Edits to a nanobody against a RelE/StbE family toxin

A tryptophan on a strand, set beside phenylalanines from neighboring helices, gave the binding site its aromatic character. The target was a bacterial mRNA interferase toxin of the RelE/StbE family, part of a type II toxin-antitoxin system, and the binder was a nanobody of 125 residues. All structures and binding outcomes described here came from computation rather than measurement.

Target sequence: MYTLSWSNGFRRGFKKATRKDPVLQEKIFSALEKLSREPFDPSLKAHKLHGKLIGLWACQVEYDCRIVFTFDKDPDSGKDLIVLVDIGKHDEVY

Starting nanobody: EVQLVESGGGLVQAGGSLRLFCAASGFTGSILLMAWLRQAPGKRREWVADIDIFEVPYYADSVRDRFTISRDNAKNTVSLQMNSLKPEDTAIYFCAARPFSGSVPLRDEDALKHWGQGTQVTVSS

Residues were numbered sequentially along each chain, without an antibody numbering scheme. In the starting model, the nanobody's CDR2 loop covered the target's Trp6, Phe10, Phe14 and Phe29. CDR1 also touched Phe29, while CDR3 lay against Leu4 and the helical stretch from Gln25 to Glu33. Each trial made one edit to the reference, the best design up to that point.

The first trial, F100L, replaced a CDR3 ring that rested on the target's Leu4 and Glu33. The variant underperformed in silico. No reliable binding pose emerged, perhaps because leucine offered the patch less surface.

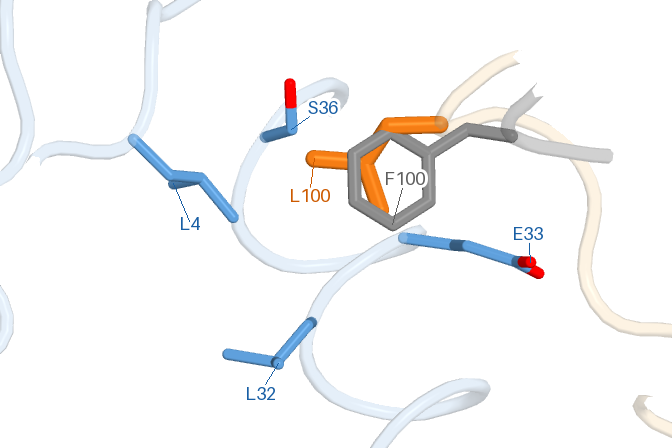
F100L near target Leu4, Leu32, Glu33 and Ser36, with the old side chain in gray, the new one in orange and target residues in blue. Each close-up shows one of several predicted models, with close polar atoms joined by dashes; only those that persist from model to model count as bonds in the text.

R107L exchanged a CDR3 arginine that only grazed the target's Gln25. The edit was predicted to diminish binding. The variant could not be placed with confidence, a result that so light a contact did not explain.

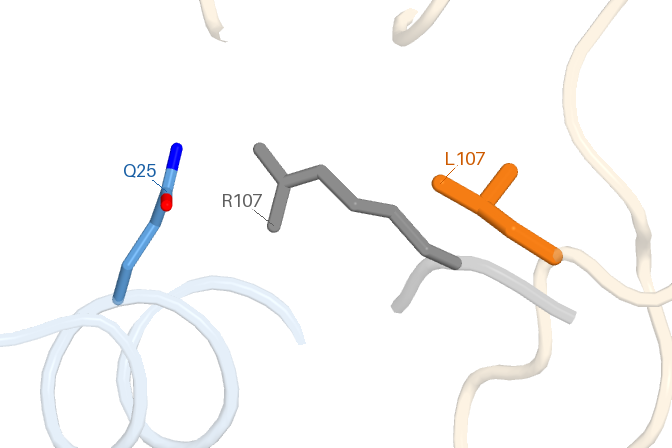
R107L laid onto the reference pose, beside target Gln25.

V104G removed a CDR3 side chain in marginal contact with the target's Glu26. The calculation strongly favored it, and it became the reference. Gly104 still only brushed Glu26, but the nanobody shifted on the target. Glycine permits backbone angles that valine resists, so it may have let the loop settle more comfortably.

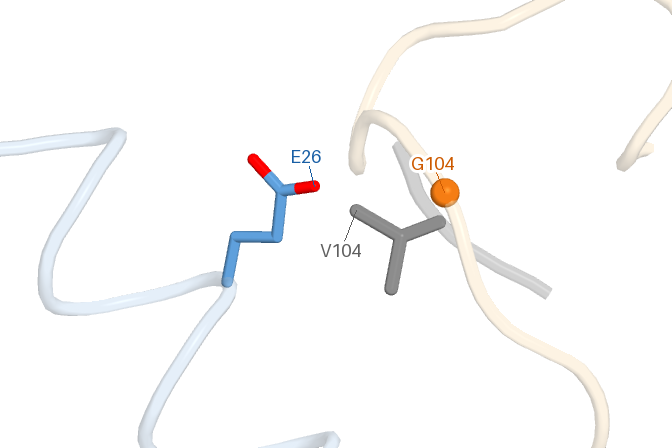
V104G beside target Glu26.

L32F enlarged the nanobody's Leu32, which lay in CDR1 against the target's Phe29. This variant was predicted to bind far more weakly. The new ring found no lasting contact, the pose moved, and the nanobody's Phe100 lost its contact with the target's own Leu32. The ring was probably too bulky for the space.

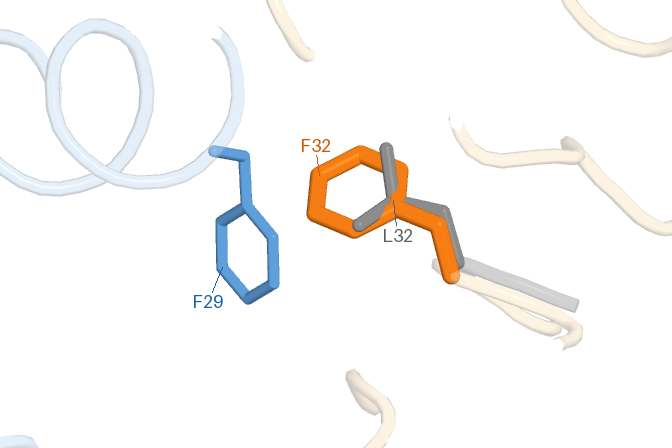
L32F beside target Phe29.

F100Q put a polar amide in place of the ring that now touched the target's Leu4, Phe29, Leu32 and Glu33. It was heavily disfavored by the calculation. No dependable pose resulted, plausibly because glutamine suited this largely nonpolar patch poorly.

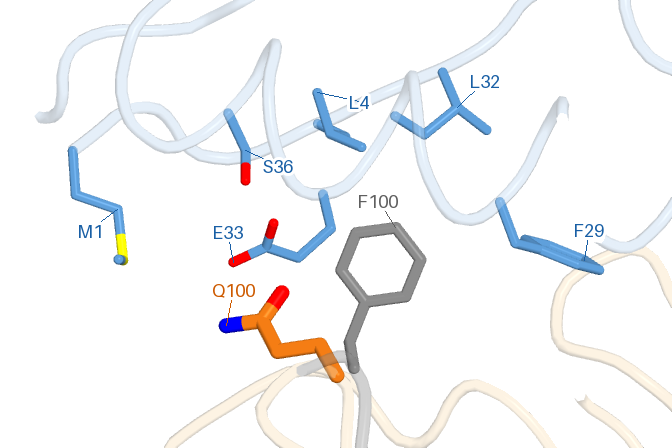
F100Q laid onto the reference pose, among target Met1, Leu4, Phe29, Leu32, Glu33 and Ser36.

F100L then replaced the same ring with leucine, this time with Gly104 present. The variant underperformed the reference in silico. Leu100 kept only the contact with the target's Glu33, and the nanobody's Ile53 parted from the target's Phe29. In this setting, leucine apparently could not reach the hydrophobic residues.

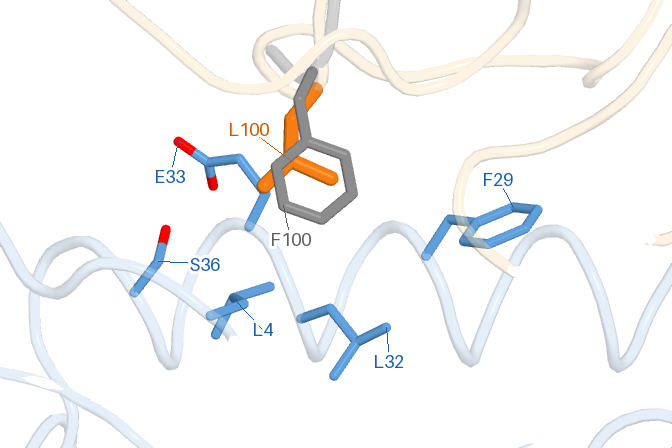
F100L among target Leu4, Phe29, Leu32, Glu33 and Ser36.

F54L altered the CDR2 residue that nestled among the target's Trp6, Phe10, Phe14, Phe29 and Leu32 and made a backbone hydrogen bond to Arg11. Predicted binding fell sharply, and the model gave no trustworthy pose. The aromatic pocket seemed to need the size and flat face of a ring.

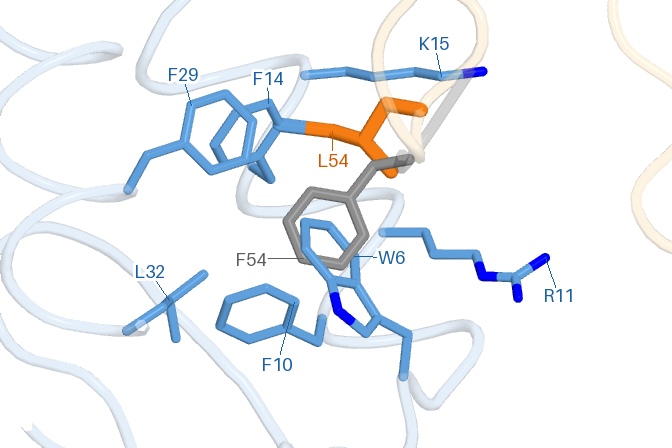
F54L among target Trp6, Phe10, Arg11, Phe14, Lys15, Phe29 and Leu32.

I53M changed the adjacent CDR2 residue, which leaned on the target's Trp6 and Phe29. The edit was predicted to boost binding and was carried forward. Met53 kept the same partners, while the nanobody's Leu106 gained packing and a backbone hydrogen bond with the target's Glu26. Flexible, unbranched methionine may have fitted the rings in a way that let CDR3 draw closer.

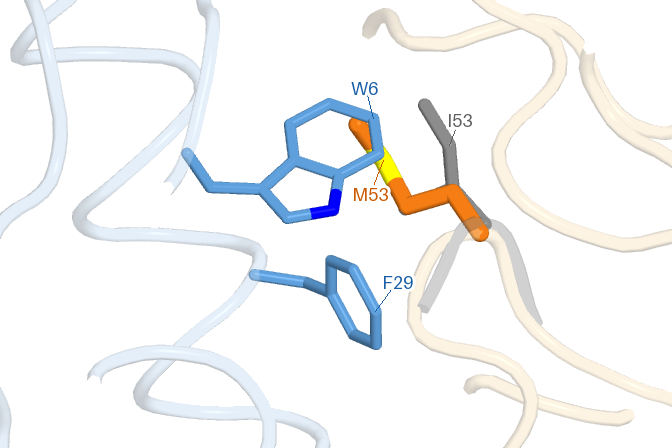
I53M beside target Trp6 and Phe29.

R107K kept the positive charge of a CDR3 residue that skimmed the target's Pro22 and Gln25. It underperformed by a wide margin in silico. The pose shifted, and lysine made only faint contact with Gln25. Since leucine had also fared poorly, arginine may have helped to shape the loop, although the target contacts did not establish this.

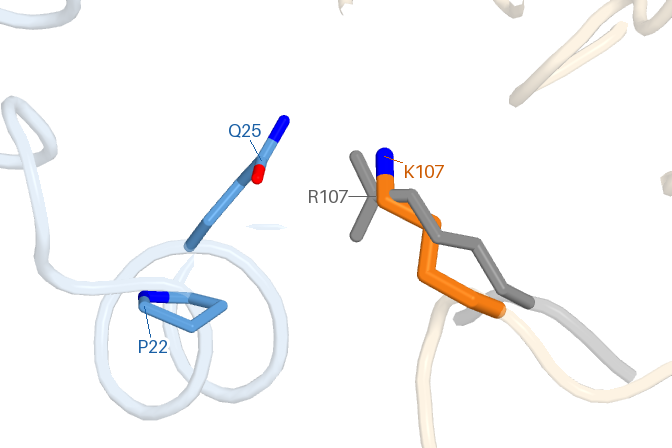
R107K near target Pro22 and Gln25.

D50Y placed a large ring at a CDR2 position with no persistent target contact. The calculation disfavored it. Tyr50 found no steady partner either, but contacts changed elsewhere. The nanobody gained hydrogen bonds from the Phe54 backbone to the target's Arg11 and from Tyr58 to the target's Gln25. Its Leu106 gained the target's Phe29 but lost its packing and backbone hydrogen bond with Glu26, losses that may have outweighed the gains.

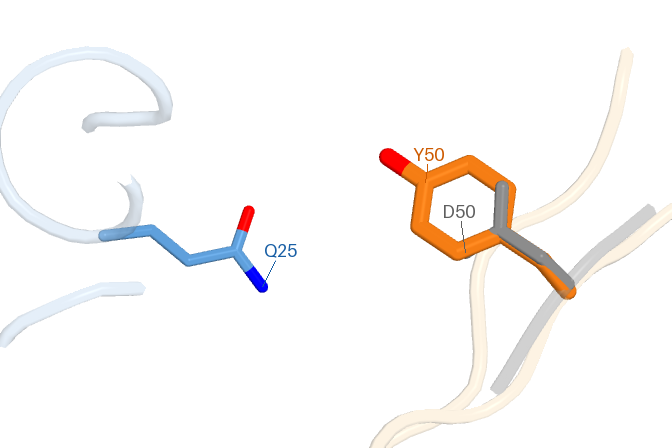
D50Y with target Gln25.

L106H replaced the CDR3 leucine that lay across the target's Gln25 and Glu26 and bonded to Glu26 through its backbone. Much weaker binding was predicted. Histidine touched both residues and Phe29, and formed a hydrogen bond with Glu26, but the nanobody's Asp52 lost contact with the target's Phe14. That loss, or the cost of burying a polar ring, may have been responsible.

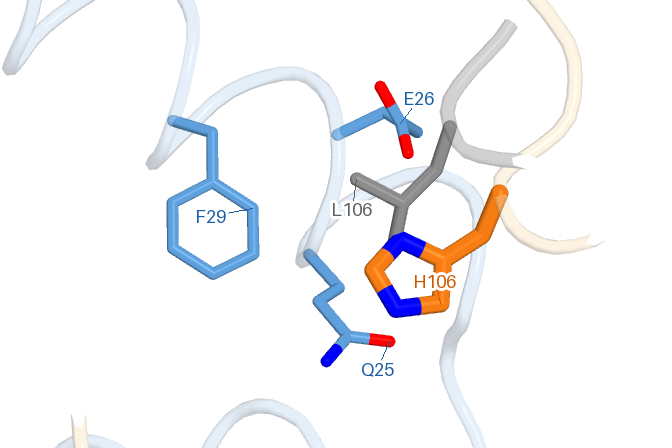
L106H beside target Gln25, Glu26 and Phe29.

S30Q lengthened a CDR1 residue that had no stable contact with the target. The variant outperformed the reference in silico and took its place. Gln30 packed against the target's Leu4 and formed a hydrogen bond with its backbone. The longer side chain probably bridged a gap to the strand that serine could not span.

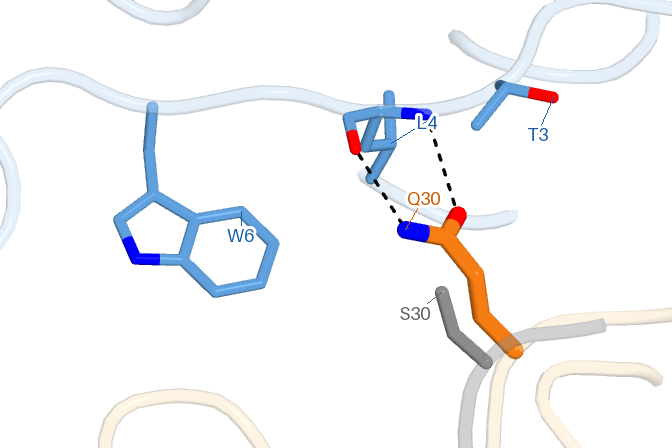
S30Q near target Thr3, Leu4 and Trp6.

F100L was next made with Met53 and Gln30 also in place, where the ring met the target's Leu4, Leu32 and Glu33. Predicted binding was essentially unchanged, and the reference kept phenylalanine. Leu100 held on to Leu4 and Glu33. The added grip of Gln30 on the target's Leu4 may have made the smaller side chain tolerable, but its effect was not separated from that of Met53.

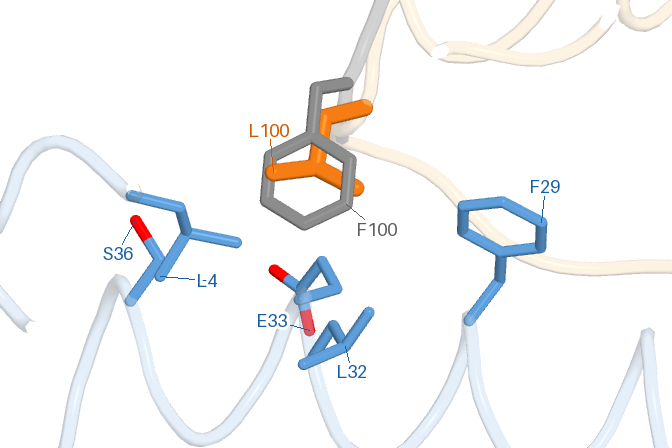
F100L near target Leu4, Phe29, Leu32, Glu33 and Ser36.

F100T put a short, branched side chain bearing a hydroxyl in place of that same ring. The edit was predicted to diminish binding greatly, and the nanobody's placement became uncertain. Together with the glutamine result, this suggested that the position needed substantial nonpolar bulk.

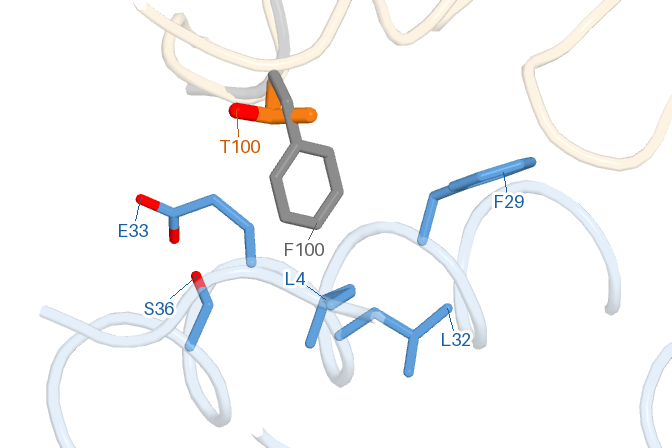
F100T laid onto the reference pose, among target Leu4, Phe29, Leu32, Glu33 and Ser36.

P57E introduced a charge at a CDR2 proline that did not steadily engage the target. The variant performed about equally in silico and was not adopted. Glu57 also lacked a regular partner, so the position probably mattered little to the interface.

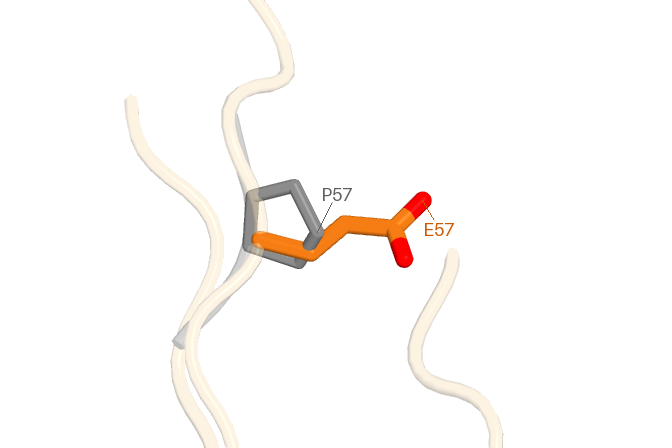
P57E, with no target residue close enough to be drawn.

F54L was repeated in the current reference, where the ring touched the target's Trp6, Phe10, Phe14, Phe29, Leu32 and Leu84. The calculation strongly disfavored it and yielded no convincing pose. The edits adopted elsewhere apparently could not compensate for an underfilled pocket.

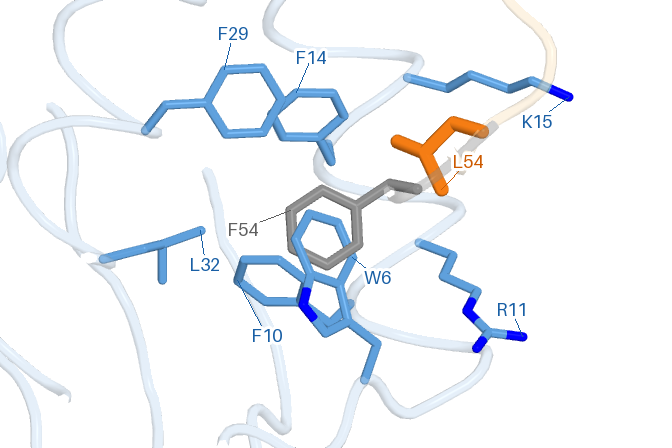
F54L surrounded by target Trp6, Phe10, Arg11, Phe14, Lys15, Phe29 and Leu32.

L32E gave a negative charge to the CDR1 position that rested on the target's Phe29. The variant was predicted to bind much more weakly and could not be positioned reliably. A carboxylate would probably have had to shed water beside the ring without gaining a polar partner.

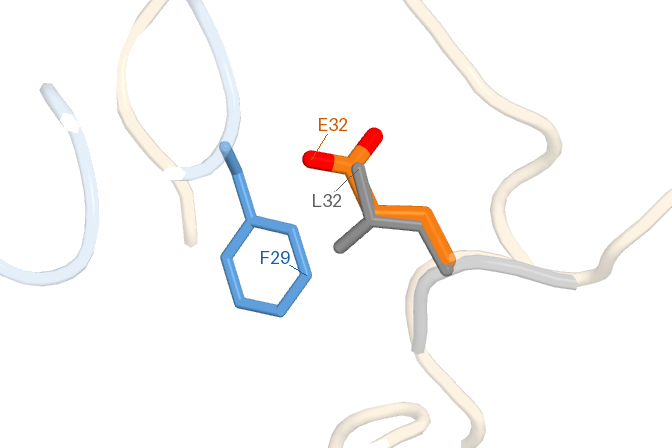
L32E laid onto the reference pose, beside target Phe29.

S103D changed a CDR3 serine that lightly touched the target's Ser30. The calculation showed no clear preference, so serine stayed. Asp103 lay near the like charge of the target's Glu33, but any repulsion seemed small, perhaps because water screened it.

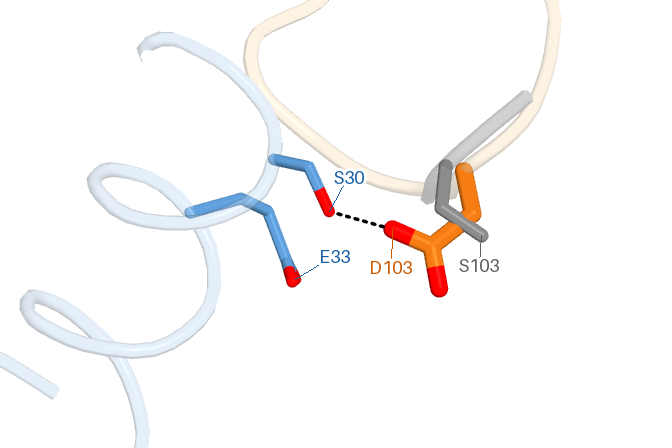
S103D near target Ser30 and Glu33.

The best design overall carried V104G, I53M and S30Q. It far outperformed the starting nanobody in silico, and its interface was predicted with confidence.

Final nanobody: EVQLVESGGGLVQAGGSLRLFCAASGFTGQILLMAWLRQAPGKRREWVADIDMFEVPYYADSVRDRFTISRDNAKNTVSLQMNSLKPEDTAIYFCAARPFSGSGPLRDEDALKHWGQGTQVTVSS

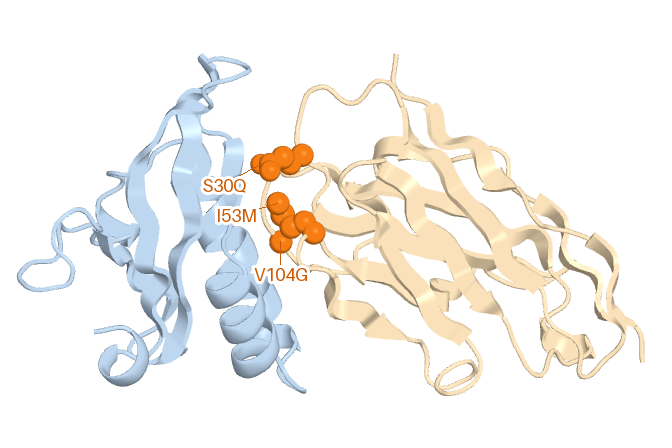
The final complex, with the target in pale blue, the nanobody in pale orange and side chains that differ from the start as orange spheres.

Against this target, the predictions favored a closely fitted hydrophobic center. On the binder, that meant phenylalanine at 54 for the aromatic pocket, methionine at 53 against the target's Trp6 and Phe29, and leucine at 32 against Phe29. Position 100 called for a large nonpolar side chain, most dependably phenylalanine. Around this center, the predictions favored glutamine at 30 to reach the backbone of the target's Leu4, glycine at 104, leucine at 106 across the target's Gln25 and Glu26, and arginine at 107. In the final model, the binder's Asp52 also formed a hydrogen bond with the target's Gln25, and its Glu55 a salt bridge with Arg11, although neither was varied. The calculation disfavored shrinking the ring at 54, polar residues at 100, phenylalanine or glutamate at 32, histidine at 106 and tyrosine at 50. It also disfavored replacing Arg107, even with lysine.